Comparing antibody mutants against a bacterial monooxygenase

The target is a bacterial antibiotic biosynthesis monooxygenase: MILEHAILPVVPGREAEFEAAFAEALTIISGMPGFVDLTLSRSIETPNAYLLLVHWERVEDHDPGFREAPEYGRWRELLHGHYEPFPVVEHFRQVASIGMSSEPAGADAREPADADGIHPTSAAATR

The starting binder is an antibody Fv, with its heavy chain (HC) and light chain (LC) each numbered sequentially: VH: EVQLVESGGGLVKPGGSLRLSCAASGFTFSDYIMHWVRQTPEKRLEWVATIFPSGSYTYFPDSVKGRFTISRDNAKNSLYLQMNSLRAEDTAVYYCARLAANEDGQSILGMSVWGQGTTVTVSS VL: DIVMTQTPLSLSVTPGQPASISCKSSQRLSNNKGFTFLNWYLQKPGQSPQLLIYYVSNRFSGVPDRFSGSGSGTDFTLKISRVEAEDVGVYYCMQIDLGTRTFGGGTKVEIK

Folding the sequences together gives this model.
Amino acid sequence: MILEHAILPVVPGREAEFEAAFAEALTIISGMPGFVDLTLSRSIETPNAYLLLVHWERVEDHDPGFREAPEYGRWRELLHGHYEPFPVVEHFRQVASIGMSSEPAGADAREPADADGIHPTSAAATR
Amino acid sequence: EVQLVESGGGLVKPGGSLRLSCAASGFTFSDYIMHWVRQTPEKRLEWVATIFPSGSYTYFPDSVKGRFTISRDNAKNSLYLQMNSLRAEDTAVYYCARLAANEDGQSILGMSVWGQGTTVTVSS
Amino acid sequence: DIVMTQTPLSLSVTPGQPASISCKSSQRLSNNKGFTFLNWYLQKPGQSPQLLIYYVSNRFSGVPDRFSGSGSGTDFTLKISRVEAEDVGVYYCMQIDLGTRTFGGGTKVEIK
Repeated sequence: MILEHAILPVVPGREAEFEAAFAEALTIISGMPGFVDLTLSRSIETPNAYLLLVHWERVEDHDPGFREAPEYGRWRELLHGHYEPFPVVEHFRQVASIGMSSEPAGADAREPADADGIHPTSAAATR
Repeated sequence: EVQLVESGGGLVKPGGSLRLSCAASGFTFSDYIMHWVRQTPEKRLEWVATIFPSGSYTYFPDSVKGRFTISRDNAKNSLYLQMNSLRAEDTAVYYCARLAANEDGQSILGMSVWGQGTTVTVSS
Repeated sequence: DIVMTQTPLSLSVTPGQPASISCKSSQRLSNNKGFTFLNWYLQKPGQSPQLLIYYVSNRFSGVPDRFSGSGSGTDFTLKISRVEAEDVGVYYCMQIDLGTRTFGGGTKVEIK
């Protein structure tokens, strides 16, 4: 299992539109071969910056897999216009982890973000 | 109290036009995706339109694409559905609906707040 | 286009007994891991629809734990462990695929 990581710098003032676009984009990436789960978090200190974390079974499932899939065109249309500058994408292999509980963690990792007002839903790191 | 109230329904002849309105209150309207969903006389639910918070992005099923337009006025907390070239099969109760959210304020791709609906009848 | 088929069309249940509603998609809705945007709604008599379950198995806020959802691929199920009088109405599944929302035909639940 491989972690995709990106900081998404959304144009200030476009956060609500970005979060709406990301909510729709979840329907694209969640259907892709090798997709495991995703979280999008909004920075507290820098409210137009978002943290995207995506787990893939293998790096190849993300790049070239998703990036060359027909579905990726829809992903770009929804998301890529919101960034300034364009984000840097990196992949990580997990080295260590520790948990509070073994049972409910998987359920939380797949839920969309906050509902009232502006809420994040982005996977632009998989551009 | 979070509330959506539809209006503008009525009787219209085939080929005619009608504009529906939805008044929102109790939440920050400009932050939410909004939808129109209709319920046919046979009690089937059909998604009709989606509009993003800014109003710049809209989506429609093929059945209404090119005939219906969705818009919003964020200053007036209002959502609109312009229906043109109406057909008998457009007869339904039309609901406006807001994107769902959980208690932590995270978005859920779903519709948790619905209005009471407004009835559109397309008949000769 | 995707068609969502619900069975049964109607269901009469003795209060306190379980109920089960099926929703089947004409096409597979999930990836290799079974993740799917499949929601359940209830429309009580004279009311607008309300969200019960989102993403197959997650209960929406305020929904009693007697409601549960499950399924993968093309087959999804809503279960009510003990039906109460307030649970009467029409239940709809809905899927989201590439921005398109498609509802099932509905299942009417009544008390015997």

Every structure and binding effect here is computed, and none is measured.

Problem: Rank LC F37M against the starting design. Which is predicted to bind more strongly?

Solution: The starting design, by a wide margin, so it remains the incumbent, the best design so far. In CDR-L1, LC Phe37 rests against Leu26, Thr27 and Ser30 on a target helix. The methionine mutant yields no reliable pose, so its contacts are unknown, but a flexible chain may be a poor replacement for a broad, rigid ring.

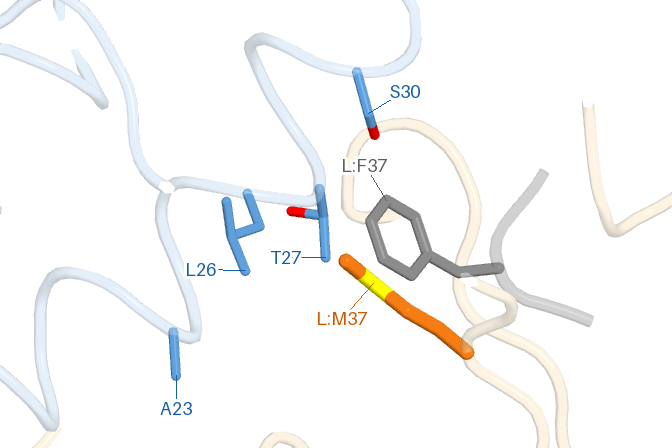
LC F37M beside target Ala23, Leu26, Thr27 and Ser30, with the old side chain gray, the new one orange and target residues blue. Dashes in these pictures mark polar contacts in a single prediction; only those that persist from model to model count as bonds in the text.

Problem: How does HC Y57Q alter the way the binder recognises the target?

Solution: Predicted recognition improves greatly, and this mutant becomes the incumbent. HC Tyr57 in CDR-H2 lies against target Glu17, whereas glutamine only grazes Glu17 and Leu78. The binder shifts, HC Ser56 gains a hydrogen bond to Glu17, and LC Lys33 loses its packing with target Val36. Removing the bulky ring may let the loop offer the glutamate a better polar partner.

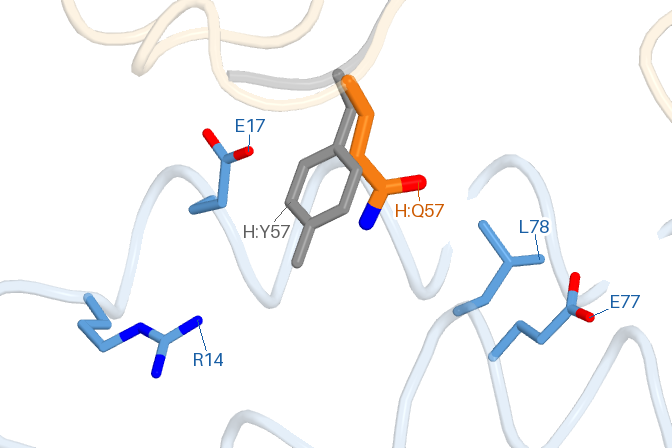
HC Y57Q with target Arg14, Glu17, Glu77 and Leu78.

Problem: If HC P53D is introduced, what happens to binding?

Solution: Binding is predicted to drop sharply. HC Pro53 in CDR-H2 nestles against target Ala16, Glu17 and Ala20, and the mutant cannot be placed with confidence. Aspartate probably sacrifices proline's compact fit and backbone constraint while bringing a negative charge close to Glu17.

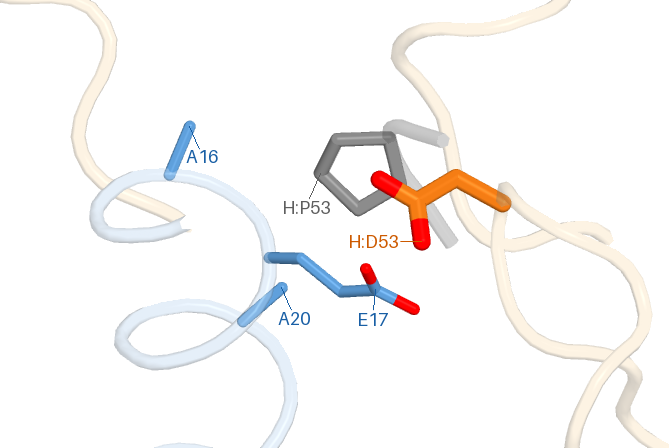
HC P53D with target Ala16, Glu17 and Ala20.

Problem: Is the LC F35E mutant worth synthesizing for tighter binding?

Solution: No, it is predicted to bind worse. LC Phe35 in CDR-L1 contacts the target's own Phe35 and Val36. Glutamate gives up both and merely brushes target Ser30 in a shifted pose. A charged side chain seems poorly suited to that hydrophobic patch.

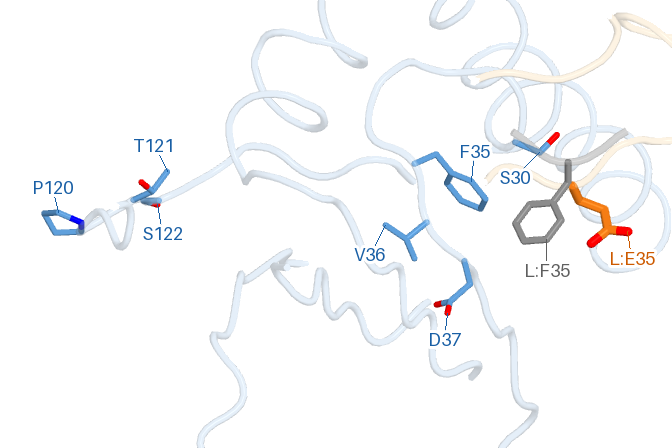
LC F35E with target residues including Ser30, Phe35, Val36 and Asp37.

Problem: Assuming the LC F37L mutant were built, would it beat the incumbent?

Solution: Probably not, as it is predicted to fall far short. The incumbent's LC Phe37 covers target Leu26, Thr27 and Ser30, while leucine produces no dependable model of the complex. Since leucine is also hydrophobic, the result suggests that the ring's size and flat shape matter.

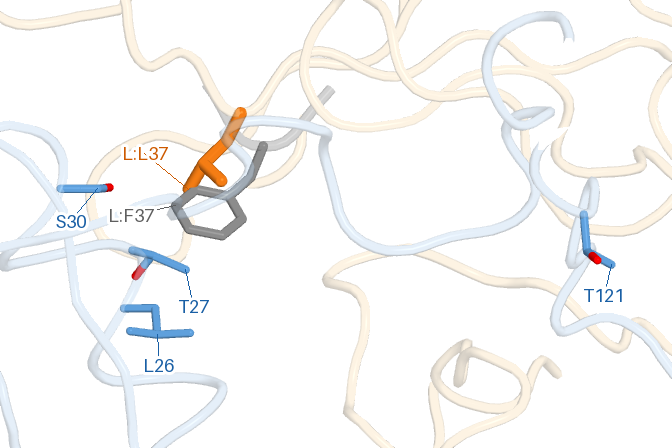
LC F37L with target Leu26, Thr27, Ser30 and Thr121.

Problem: Rank LC F37M against the incumbent, now that both carry HC Y57Q. Which is predicted to bind more strongly?

Solution: The incumbent comes out ahead. This time the mutant can be placed, and LC Met37 reaches target Leu26 and Thr27 but loses the ring's contact with Ser30. The pose moves, separating HC Phe52 from target Leu78 and LC Phe35 from target Phe35. The ring at LC position 37 may therefore help seat both chains.

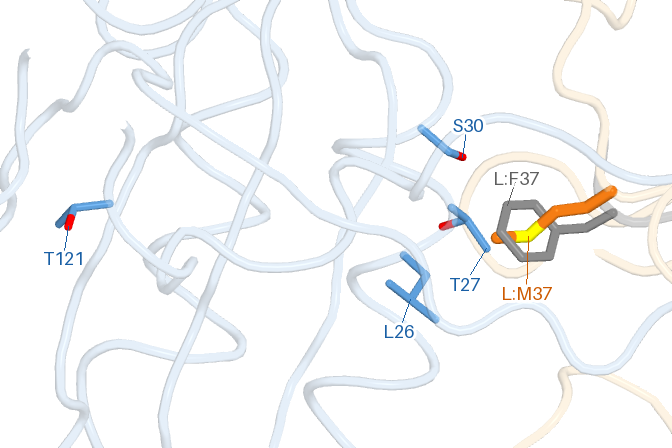
LC F37M with target Leu26, Thr27, Ser30 and Thr121.

Problem: How does LC R101Y alter recognition of the target?

Solution: Recognition is predicted to worsen. LC Arg101 in CDR-L3 forms a salt bridge with target Glu24. Tyrosine still makes a hydrogen bond to that glutamate, but a neutral hydroxyl probably cannot make up for the lost attraction between opposite charges.

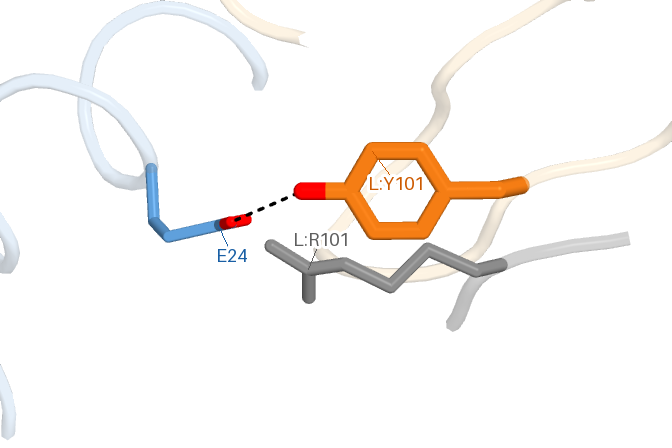
LC R101Y with target Glu24.

Problem: Suppose HC D31N goes in. What happens to binding?

Solution: Predicted binding stays about level, and the incumbent is kept. HC Asp31 in CDR-H1 only skims target Ala16, and the similarly sized asparagine does the same. The charge appears to matter little at this edge of the interface.

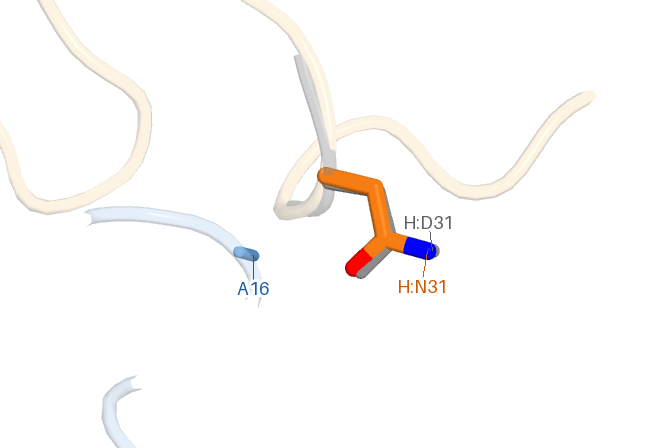
HC D31N with target Ala16.

Problem: Is the LC N31K mutant worth making if the goal is tighter binding?

Solution: Likely yes. It is predicted to bind better and becomes the incumbent. LC Asn31 in CDR-L1 sits against target Gly31 and hydrogen bonds to the backbone of Met32, both in a loop. Lysine keeps only a glancing contact with Gly31 as the pose shifts, so these contacts do not explain the gain.

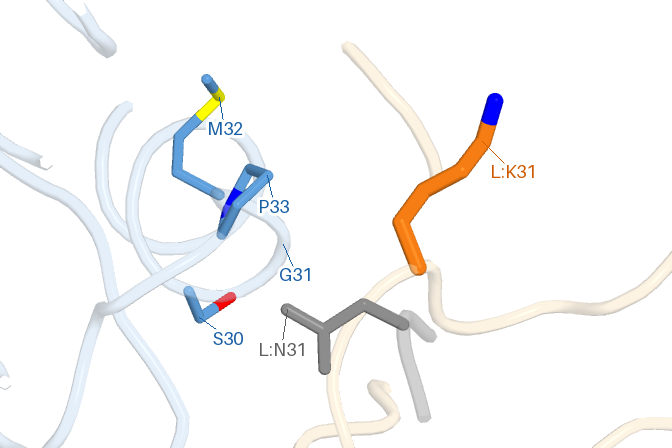
LC N31K with target Ser30, Gly31, Met32 and Pro33.

Problem: If the HC S56R mutant were built, would it outdo the incumbent?

Solution: Probably not. They are predicted to be about even, so serine stays. HC Ser56 in CDR-H2 hydrogen bonds to target Glu17, while arginine finds no lasting partner despite its opposite charge. Nearby HC Ser54 gains packing against Glu17, which may offset the loss.

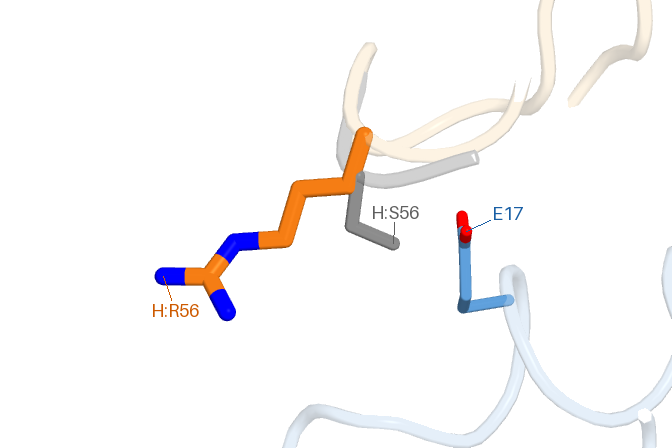
HC S56R with target Glu17.

Problem: Between HC L99D and the incumbent, which is predicted to bind more strongly?

Solution: The incumbent, by a long way. Neither leucine nor aspartate at this CDR-H3 position makes a persistent target contact, so direct contacts cannot explain the result. The pose does shift, and one possibility is that HC Leu99 supports the loop from within, where a charge would be disruptive.

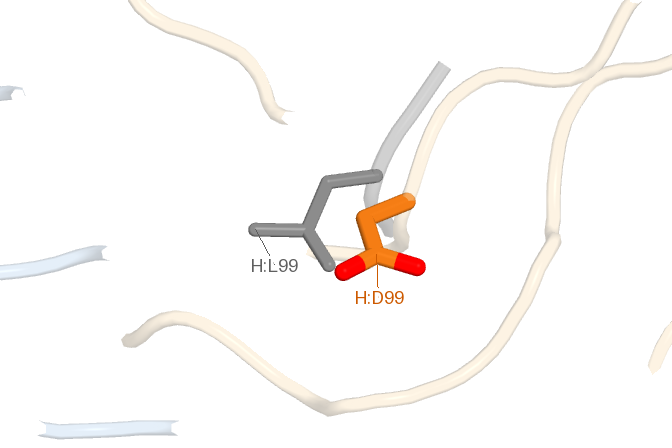
HC L99D, with no target residue close enough to be drawn.

Problem: How does HC I33Y change the way the binder recognises the target?

Solution: Predicted recognition becomes much worse. HC Ile33 in CDR-H1 leans on target Ala20. Tyrosine keeps that contact and adds a hydrogen bond to the Ala20 backbone. As the binder moves, HC Tyr59 also gains a hydrogen bond to target Arg74, and LC Asn32 gains one to the backbone of target Gly31. However, HC Phe52 loses target Ala20 and Glu24, and HC Pro53 loses target Ala16. The larger side chain seems to lever CDR-H2 away from the helix, at a cost the new bonds do not cover.

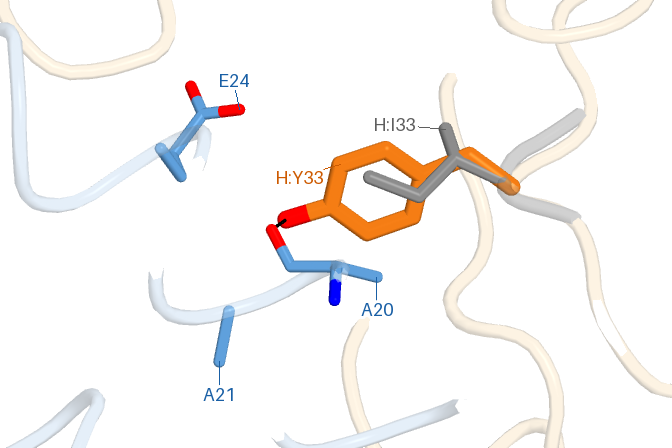
HC I33Y with target Ala20, Ala21 and Glu24.

Problem: If HC I33T is introduced, what happens to binding?

Solution: Binding is predicted to increase, and this mutant becomes the incumbent. Threonine is smaller than isoleucine and reduces the packing against target Ala20 to a light touch. In the adjusted pose, HC Ser56 gains packing and a backbone hydrogen bond with target Glu17, and the LC Leu98 backbone bonds to target Thr27. Taken with the tyrosine result, this suggests that less bulk here lets other loops settle closer.

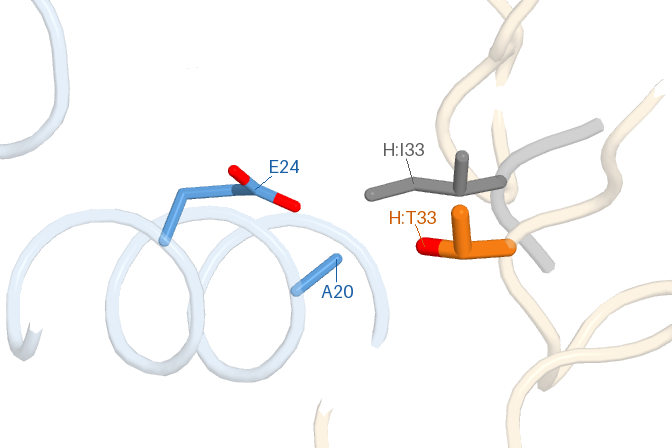
HC I33T with target Ala20 and Glu24.

Problem: Is the HC P53L mutant worth synthesizing for a tighter grip?

Solution: No, it is expected to bind far worse. HC Pro53 fits against target Ala16, Glu17 and Ala20. Leucine packs only against Ala16, though its backbone hydrogen bonds to Glu17. The pose shifts, HC Ser56 loses its backbone bond and packing with Glu17, and LC Phe35 leaves target Phe35. New contacts from LC Asn32 to the target Ser30 backbone and from LC Ile96 to target Thr27 apparently do not compensate. As with aspartate, the likely problem is the loss of proline's compact, constrained shape.

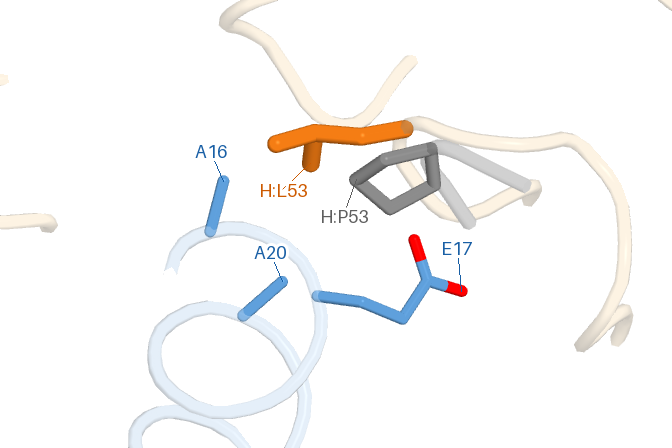
HC P53L with target Ala16, Glu17 and Ala20.

Problem: Assuming the LC F35Y mutant were made, would it beat the incumbent?

Solution: Probably not. Predicted binding is about equal, and phenylalanine stays. Both rings lie against target Ser30 and Phe35. In a shifted pose, tyrosine also touches target Arg110 and hydrogen bonds to the backbones of Ser30 and Val36, while LC Asn32 meets target Pro33. Keeping the ring seems to preserve what glutamate loses, and the added bonds may only repay the cost of displacing water.

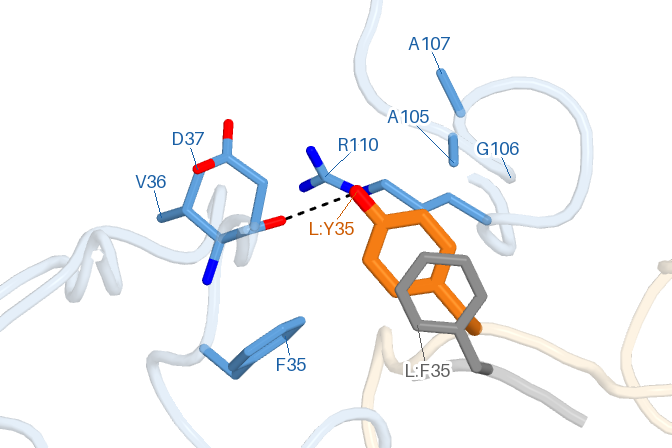
LC F35Y with target residues including Phe35, Val36, Asp37 and Arg110.

Problem: Rank HC F52V against the incumbent. Which is expected to bind more strongly?

Solution: The incumbent is far ahead. HC Phe52 in CDR-H2 spans target Glu17, Ala20, Ala21, Glu24 and Leu78, where the short alanine side chains plausibly leave room for a ring. No trustworthy pose emerges with valine, which is probably too small to cover that surface.

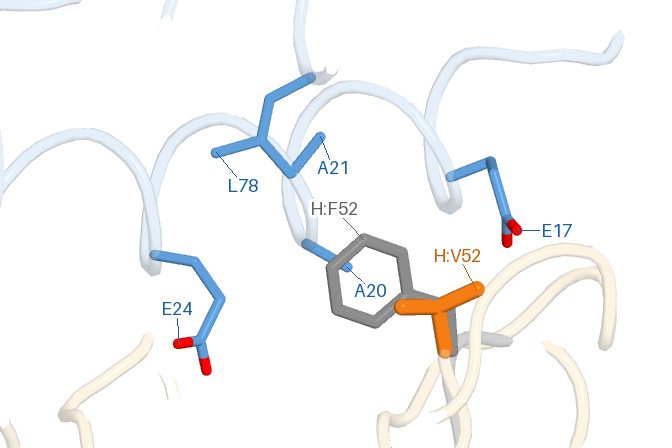
HC F52V laid onto the incumbent's pose, with target Glu17, Ala20, Ala21, Glu24 and Leu78.

Problem: How does LC N32Y affect recognition of the target?

Solution: Modelled recognition worsens. LC Asn32 in CDR-L1 hydrogen bonds to the backbone of target Met32, and tyrosine trades that bond for packing against Pro33. A small amide appears to suit this loop's exposed backbone better than a large ring does.

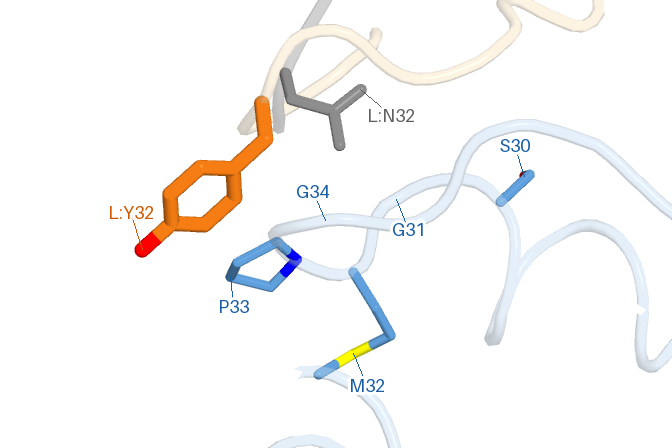
LC N32Y with target Ser30, Gly31, Met32, Pro33 and Gly34.

The best design overall carries HC I33T/Y57Q and LC N31K. It has a confidently modelled interface and is predicted to bind far better than the starting design: VH: EVQLVESGGGLVKPGGSLRLSCAASGFTFSDYTMHWVRQTPEKRLEWVATIFPSGSQTYFPDSVKGRFTISRDNAKNSLYLQMNSLRAEDTAVYYCARLAANEDGQSILGMSVWGQGTTVTVSS VL: DIVMTQTPLSLSVTPGQPASISCKSSQRLSKNKGFTFLNWYLQKPGQSPQLLIYYVSNRFSGVPDRFSGSGSGTDFTLKISRVEAEDVGVYYCMQIDLGTRTFGGGTKVEIK

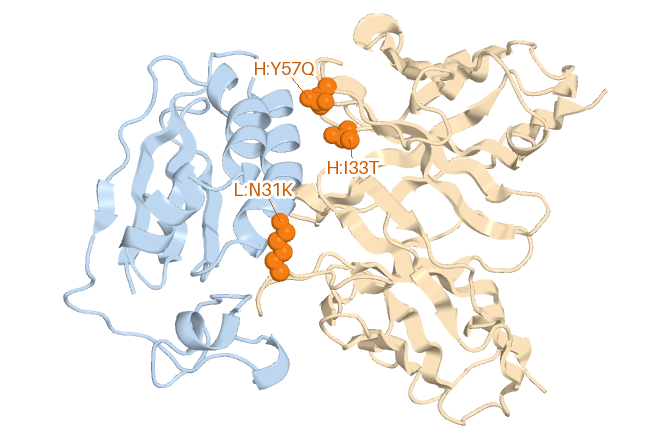
The whole final complex, with the target pale blue, the binder pale orange and the side chains changed by HC I33T/Y57Q and LC N31K as orange spheres.

The predictions favor a binder that fits closely along the target's helical surface from Ala16 to Ser30. At one end, that means a broad aromatic ring at HC Phe52, a compact HC Pro53, and small hydrogen bonding partners for target Glu17 at HC Ser54 and Ser56, although position 56 tolerates arginine. Their neighbours do better with less bulk: threonine at HC 33 and glutamine at HC 57. Midway along, positively charged LC Arg101 pairs with target Glu24. HC Leu109 adds packing against target Ala23 and Glu24, and LC Leu98 against target Ile28, though neither leucine is varied here.

At the other end, the predictions favor phenylalanine at LC 37, phenylalanine or tyrosine at LC 35, and asparagine at LC 32 to meet the target's loop backbone. They also favor lysine at LC 31, which forms a salt bridge with target Glu71 in the final model, a contact not seen when the substitution first enters.

They argue against swapping the rings at HC 52 or LC 37 for aliphatic chains, replacing HC Pro53, removing the charge at LC 101, placing a bulky ring at HC 33 or LC 32, and putting an acid at LC 35 or HC 99. Extra hydrogen bonds are not expected to help when they come at the expense of CDR-H2's close fit against the target.